The surface in question belongs to a flavin reductase like domain-containing protein from an unclassified Streptomyces. It is made up of a short helix, a neighbouring loop and parts of nearby strands, and the binder designed to cover it is a minibinder of 68 residues. Nothing here is measured: the structures of the complex are predictions, and each effect on binding is judged from those models.

The target's sequence is: MHGDSTSIAVQDHVTPDSFRSAVGTFCTGLTVLSAVGPKGPVGFTCQAFSSLSLDPPRILVCPGRTSTTWPLIRVAGRFCVNVLAEDQTALSRLFARPGGDKYAGVGWSCPPGAPPRLDGACSWFECAIEAEFDAGDHTVVAARVLALDTAEDRKPLLYHRGRYASLSESTDGPV

The starting binder's sequence is: MEYTLEELEKRYLEIAERKGISEEDIELIKELFEILKKEGQSDEELARRLVWLKDYLVRVMGFDEKDV

The two are predicted to dock like this:
């Protein structure tokens, strides 16, 4: 009983808004997925990232079905996960928008035979797509990690309740 | 393979126009074929990419399975 002023019969409690609100309490990092596209590098901001397996090394990402960038990455078969750092909110916004040359004025490099990677991230995962499963308005993509790198000094960009956030100081020190 | 990639692209674009698929999605089909044509991939990798593309056209763009 949530104190709704209208007296109603039991209704569907899960609406898009209530689902978004509840999921938003689970703080996450943010990523940009980057790949070689038909007219140069492509990419988009992706919140749905997780480790999946240590042996073999795998991650998952969950692109939206209506993404016009994910099909380009999917056909290419290879992409980089760029785990964003706390000072990369502008990069996150840029790669969340449709269209345009997102890479103009962005620091990136593309090692031979590898997908492009964005400068200044916390870490980079070079991935090869292994599977994609239907999951409603998104798919679940499993990918093998072929190479990775970590910038030890970088603090992550966080996303919580639909807003960017940063880590605070640790109160307890190392576990 | 019965069709070249150019012939397959033409066929899918004709189907897309007949079905009234949006100009944005038509452009996406063209871009996907640009990737397929540019890459020096193995025959096996191309085949896997084509299987995914055919499934995408049916599942997301509403093509009939018989047409892909």
């Amino acid at each position: 009983m949530h104190g709704d002023s209208t007296s109603i019969a039991v209704q569907d409690h899960v609406t898009p808004d209530s689902f978004r609100s509840a999921v938003g309490t689970f703080c996450t990092g943010l990523t940009v997925l980057s790949a070689v596209g038909p007219k140069g590098p492509v990419g988009f901001t992706c919140q749905a990232f997780s480790s999946l397996s240590l042996d073999p090394p795998r991650i998952l990402v969950c692109p939206g079905r209506t993404s016009t960038t994910w099909p380009l990455i999917r056909v290419a078969g290879r992409f980089c996960v760029n785990v964003l750092a706390e000072d990369q909110t502008a990069l996150s916004r840029l790669f969340a928008r449709p269209g345009g040359d997102k890479y103009a004025g962005v620091g990136w490099s593309c090692p031979p035979g590898a997908p492009p990677r964005l400068d200044g991230a916390c870490s980079w995962f070079e991935c090869a797509i292994e599977a994609e499963f239907d999951a409603g308005d998104h798919t679940v993509v499993a990918a093998r990690v072929l190479a990775l790198d970590t910038a030890e000094d970088r603090k992550p960009l966080l996303y919580h309740r639909g807003r960017y956030a940063s880590l605070s100081e640790s109160t307890d020190g190392p576990v | 393979m019965e069709y070249t990639l150019e012939e397959l692209e033409k066929r899918y674009l004709e189907i897309a126009e007949r079905k009234g698929i949006s100009e944005e999605d038509i452009e996406l089909i063209k871009e996907l074929f640009e990737i397929l044509k540019k890459e020096g991939q193995s025959d096996e990798e191309l085949a896997r990419r084509l299987v995914w593309l055919k499934d995408y056209l049916v599942r997301v763009m509403g093509f009939d399975e018989k047409d892909v």

Each round makes one mutation in the baseline, meaning the best design so far. At first this is the starting binder, which the models cannot place on the target with confidence.

What happens when E34P puts a proline into the binder's second helix? Predicted affinity decreases. Neither the Glu34 design nor the Pro34 design has a reliable placement, so the comparison is uncertain and no contact can account for it. Proline lacks the backbone NH that a helix uses for hydrogen bonding, which may contribute. The baseline is unchanged.

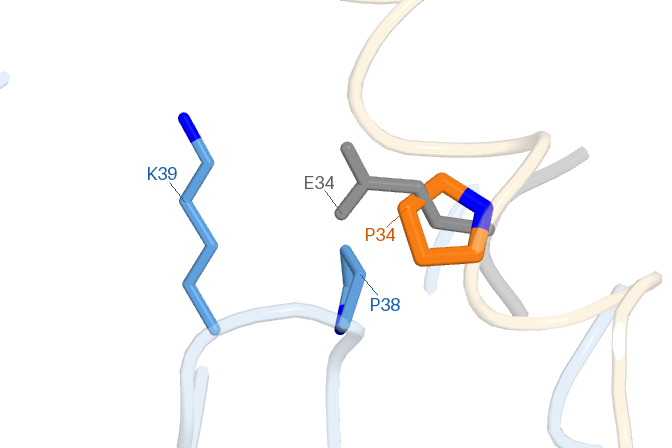
The binder's E34P is shown with target Pro38 and Lys39; in all close-ups the old side chain is gray, the new one orange and the target's residues blue. These views use one predicted model apiece and draw its polar contacts as dashes; the text follows the consensus of the predictions, so the two can differ.

How does the binder respond to L28I, in the same helix? Again there is a decrease in predicted affinity, and again neither version docks convincingly. Isoleucine branches next to the backbone and generally suits a helix less well than leucine, but without a dependable interface that is only a guess. Leu28 stays.

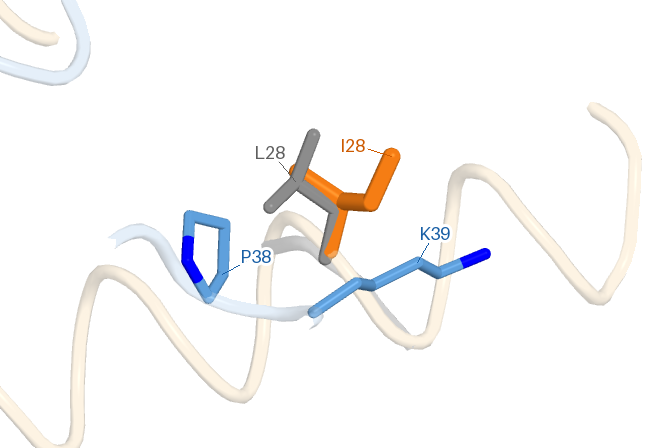
Close-up of L28I with target Pro38 and Lys39.

What does W52R do in the binder's third helix? Predicted affinity increases sharply, and the binder now settles into a defined position. The new Arg52 forms hydrogen bonds to the backbone of target Arg74, Val75 and Ala76, and rests against Gly77. This is where the target's helix ends, and such ends typically expose carbonyl oxygens. Arginine, with its positive charge and several hydrogen bond donors, probably suits them much better than a bulky tryptophan does. This design becomes the baseline.

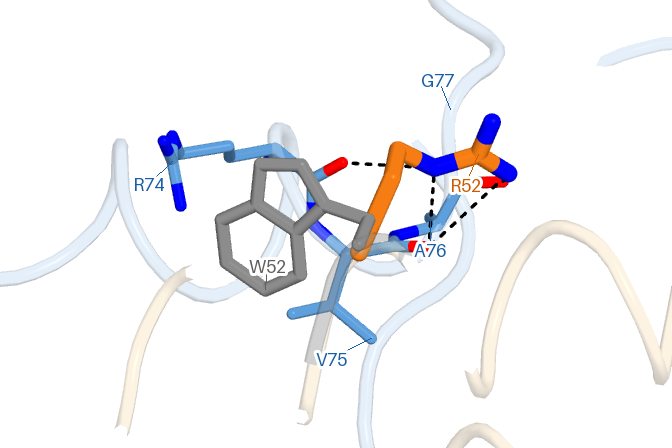
Close-up of W52R with target Arg74, Val75, Ala76 and Gly77.

What follows from R49W, one turn earlier in that helix? The result is a large decrease in predicted affinity. Binder Arg49 lies against target Val75 and Ala76 and hydrogen bonds to the backbone of Ala76, whereas the Trp49 design has no trustworthy placement. A rigid, uncharged ring system seems a poor substitute for a slender cationic chain at this helix end. Arg49 is kept.

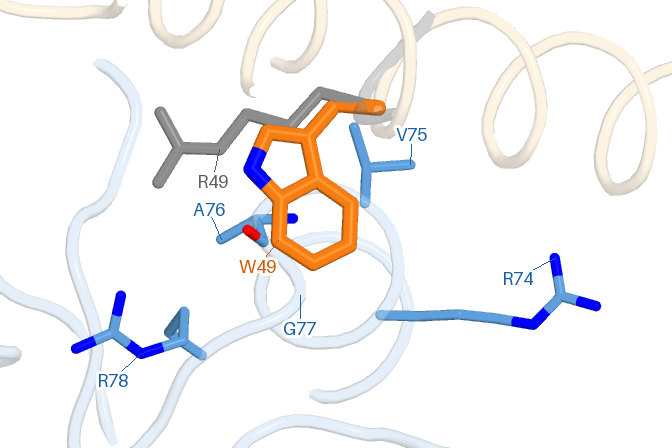
Close-up of R49W with the target stretch from Arg74 to Arg78.

Farther along the third helix, what is the effect of R59H? It decreases predicted affinity. Binder Arg59 sits near the like charge of target Arg74, while His59 makes no consistent contact with the target. Removing a repulsion might be expected to help, so these contacts do not explain the result. The baseline keeps Arg59.

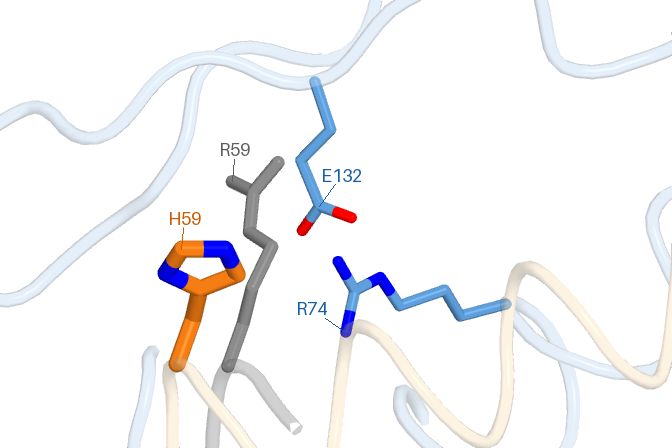
Close-up of R59H with target Arg74 and Glu132.

Does it matter if D55E lengthens an acidic side chain in the third helix? Predicted affinity is essentially unchanged. Binder Asp55 and Glu55 each form a salt bridge with target Arg74, suggesting that the charge counts for more than the length. The variant gives up some packing elsewhere, at no evident cost: binder Arg52 with target Gly77, Leu53 with Val75, and Tyr56 with Arg74. Asp55 remains in the baseline.

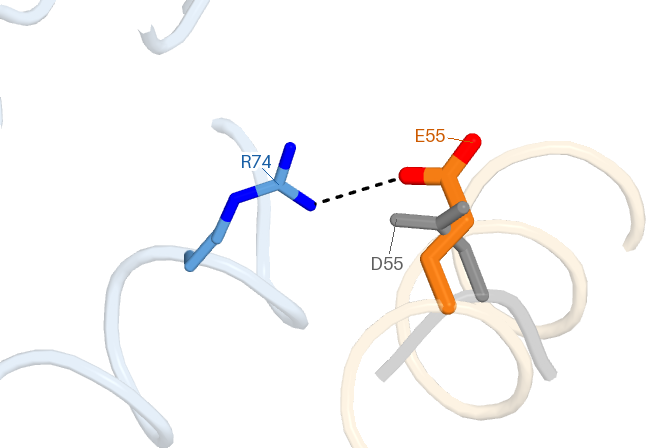
Close-up of D55E with target Arg74.

Back in the second helix, how does L36K fare? Predicted affinity decreases steeply. Binder Leu36 only grazes target Val75, yet with Lys36 the models no longer find a convincing complex. So light a contact hardly explains so large an effect. The leucine may help hold the binder's own helices together, or a charge may be unwelcome beside the hydrophobic valine. The mutation is dropped.

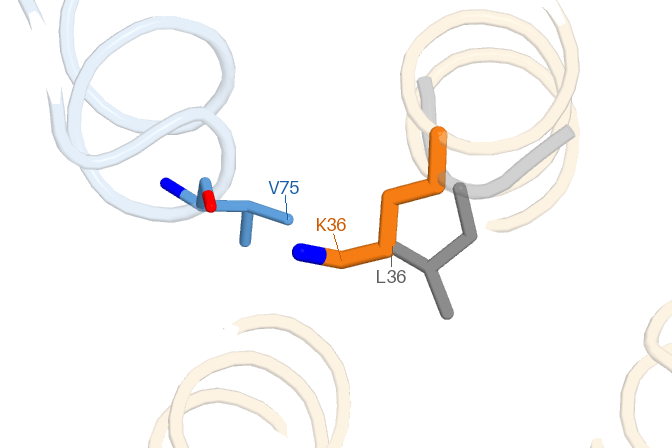
Close-up of L36K with target Val75.

What comes of exchanging one ring for another with Y56H, in the third helix? Predicted affinity increases. Binder Tyr56 packs against target Pro71 and Arg74; His56 keeps the Pro71 contact and makes a hydrogen bond to Arg74. A compact, polar ring plausibly fits better between the proline and the charged arginine. Elsewhere, binder Arg59 is no longer close to the like charge of Arg74, and binder Arg52 stops touching target Gly77. The baseline now carries W52R and Y56H.

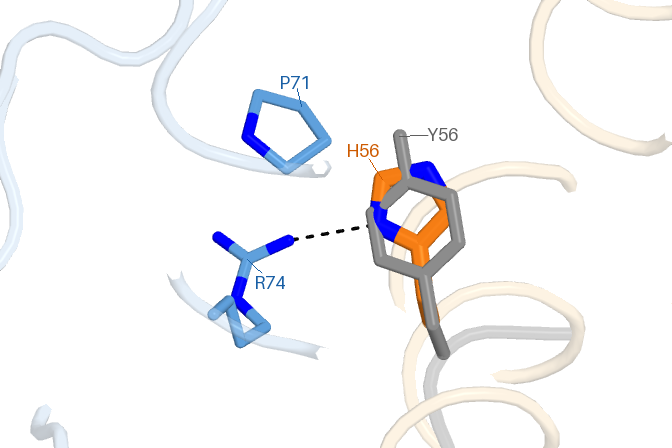
Close-up of Y56H with target Pro71 and Arg74.

What is the outcome of L32Y in the second helix? Predicted affinity suffers a large decrease. Binder Leu32 nestles against target Leu72 and Val75, two aliphatic side chains on one face of the target's helix. With Tyr32, the binder's position becomes uncertain. The likely reading is that this snug hydrophobic spot cannot take a longer ring tipped with a hydroxyl. Leu32 is retained.

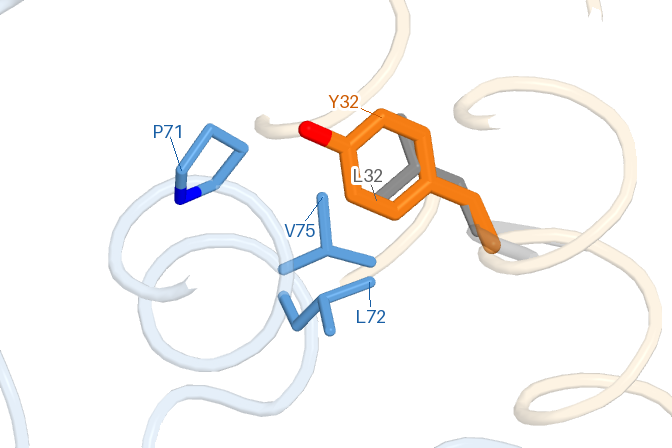
Close-up of L32Y with target Pro71, Leu72 and Val75.

One turn along, what does I35K bring? It too decreases predicted affinity greatly. Binder Ile35 touches target Pro38, Leu72 and Ala76, spanning the target's loop and helix, while the Lys35 design cannot be placed reliably. All three partners are nonpolar, so a lysine would probably have to bury its charge with nothing to offset it. Ile35 stays.

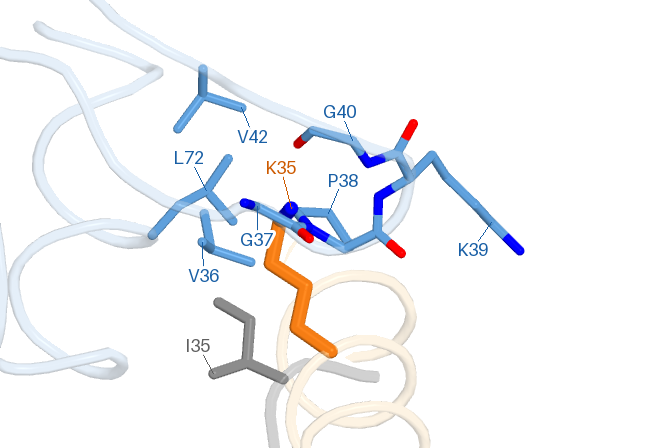
Close-up of I35K with the target loop around Pro38, along with Val42 and Leu72.

Returning to binder position 49, how does R49P compare with the baseline? Predicted affinity decreases by a wide margin. Arg49 supplies packing on target Val75 and Ala76 and a hydrogen bond to the Ala76 backbone; with Pro49, no dependable complex emerges. Proline has neither the reach nor the charge of arginine, and it may also distort the third helix. The baseline stands.

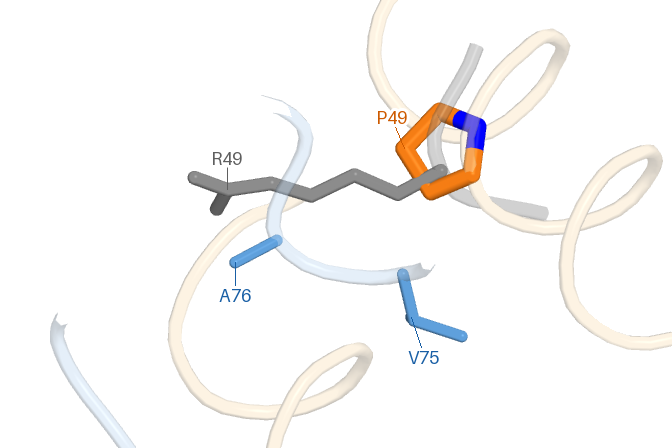
Close-up of R49P with target Val75 and Ala76.

What about an aromatic residue in the second helix, through E34Y? The decrease in predicted affinity is large. Binder Glu34 and Tyr34 both lie against target Pro38, so the contacts offer no explanation. Losing the negative charge or gaining bulk could be responsible, but this round cannot tell which. Glu34 is kept.

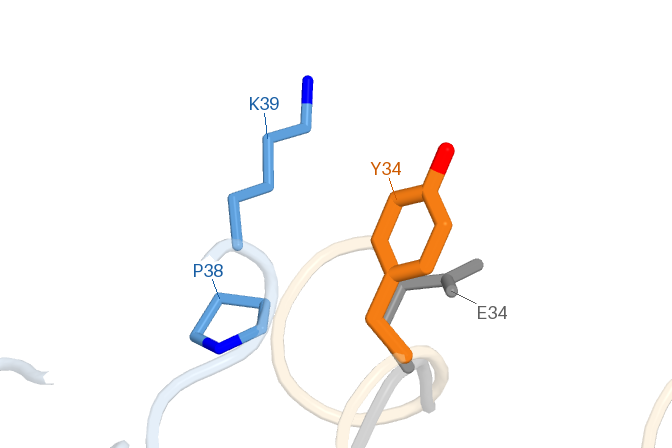
Close-up of E34Y with target Pro38 and Lys39.

How does R49K, which trades one basic residue for another, turn out? Predicted affinity holds about level. Binder Lys49 packs on target Val75 and Ala76 as Arg49 does, but lacks the hydrogen bond to the Ala76 backbone. That bond therefore looks dispensable. Taken with the tryptophan and proline results, this suggests that the position needs a long, flexible, positively charged side chain. With nothing gained, the baseline keeps arginine.

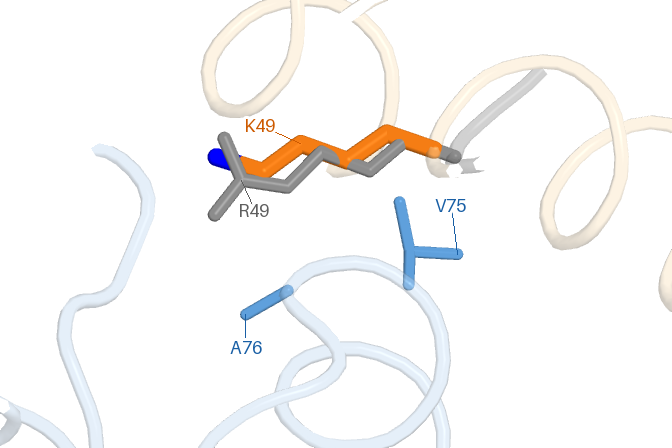
Close-up of R49K with target Val75 and Ala76.

What does R52Y do to the current baseline? Predicted affinity decreases. In the baseline as now modelled, binder Arg52 simply packs on target Val75. Tyr52 touches both Arg74 and Val75 and has a backbone hydrogen bond with Arg74, and binder Arg49 gains a hydrogen bond to the Val75 backbone. Against this, binder Ile35 loses its contact with target Ala76, and binder Arg59 approaches the like charge of target Arg65. Those shifts, or the missing positive charge at the helix end, may outweigh the added contacts. Arg52 stays.

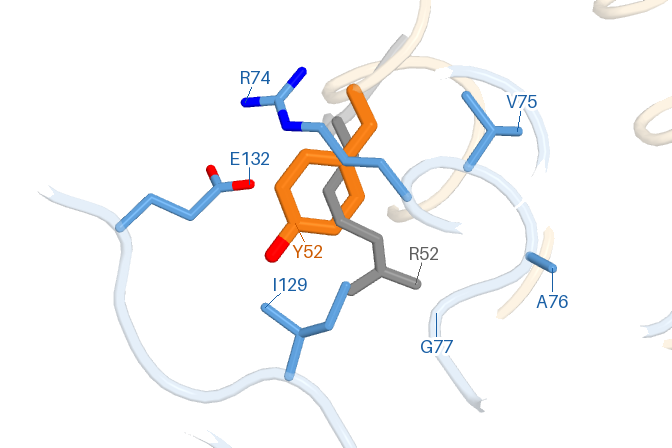
Close-up of R52Y with target Arg74 through Gly77, Ile129 and Glu132.

Where does H56T, a smaller polar residue, leave the binder? Its predicted affinity decreases. Like His56, binder Thr56 hydrogen bonds to target Arg74, but it no longer packs against Pro71. A new contact between binder Lys38 and target Val36 does not make up the difference. The hydrogen bond alone appears insufficient, and a ring resting on the proline is probably part of what this position provides. His56 is retained.

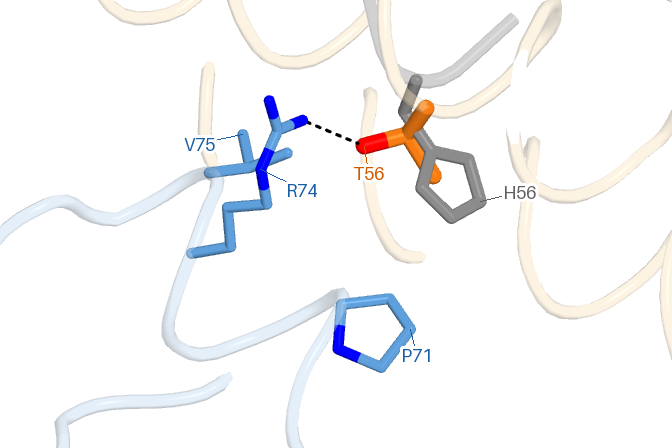
Close-up of H56T with target Pro71, Arg74 and Val75.

What happens when E31D shortens an acidic side chain in the second helix? Predicted affinity increases. Binder Glu31 and Asp31 both pack against target Pro38, so the contacts do not reveal why. The shorter chain may sit more comfortably beside the target's loop while keeping the same charge. E31D joins the baseline.

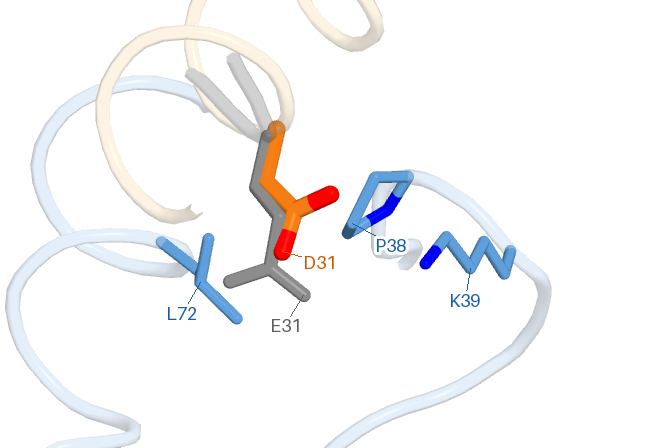
Close-up of E31D with target Pro38, Lys39 and Leu72.

And how does H56F fare in this baseline? It brings a decrease in predicted affinity. Binder His56 and Phe56 both rest on target Pro71, and neither shows a hydrogen bond to Arg74 in these models, so the contacts do not separate them. Since tyrosine and threonine also trail histidine, a small, polar ring seems the best match. His56 stays.

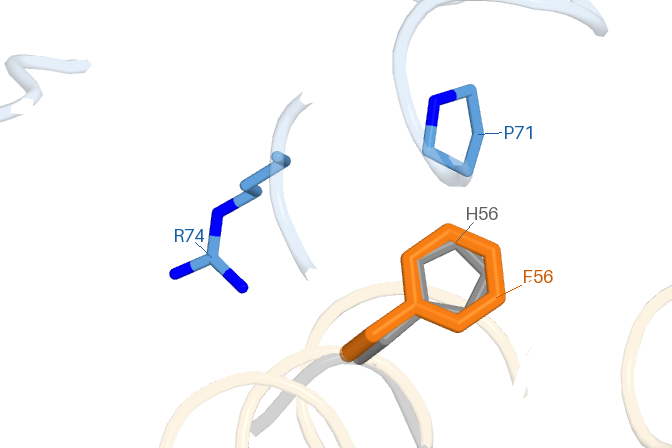
Close-up of H56F with target Pro71 and Arg74.

The best design overall carries E31D, W52R and Y56H. Its predicted affinity is far higher than that of the starting binder, and its interface is modelled with confidence.

Its sequence is: MEYTLEELEKRYLEIAERKGISEEDIELIKDLFEILKKEGQSDEELARRLVRLKDHLVRVMGFDEKDV

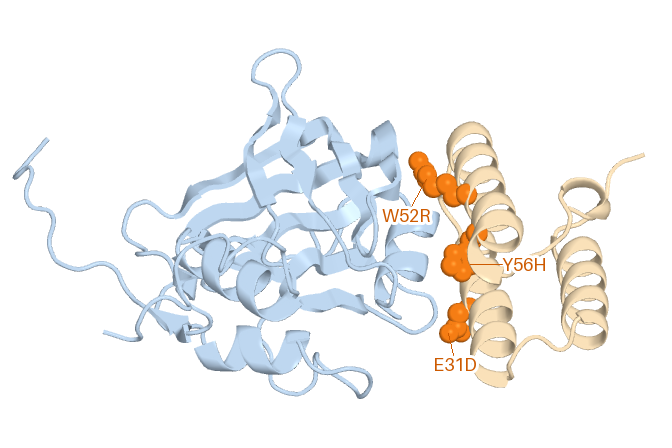
The whole final complex, with the target in pale blue, the binder in pale orange and the side chains that differ from the start as orange spheres.

For this target, the predictions favor a binder with aliphatic side chains over the hydrophobic patch and charged or polar ones around it. Binder Leu32 and Ile35 form the centre, together covering target Pro38, Leu72, Val75 and Ala76. Binder Leu28 adds packing on Pro71 and Leu72, and Leu53 on Val75, while position 36 prefers leucine to lysine despite its slight contact. Along the target's loop, the models favor Asp31 and Glu34 in the binder, both against Pro38. Binder Lys38, never varied, also hydrogen bonds to the backbone of target Gly37 and Pro38.

At the end of the target's helix, long cationic side chains are favored: arginine or lysine at binder position 49, and arginine at 52, which in the final model packs on target Arg74 and Val75. Either acid at binder position 55 can pair with target Arg74. Position 56 does best with histidine against target Pro71, and position 59 with arginine, which ends up in a salt bridge with target Asp134.

The predictions argue against lysine at binder positions 35 and 36, aromatic residues at 32, 34, 49 and 52, a larger ring or a threonine at 56, and proline at the helical positions where it is tried.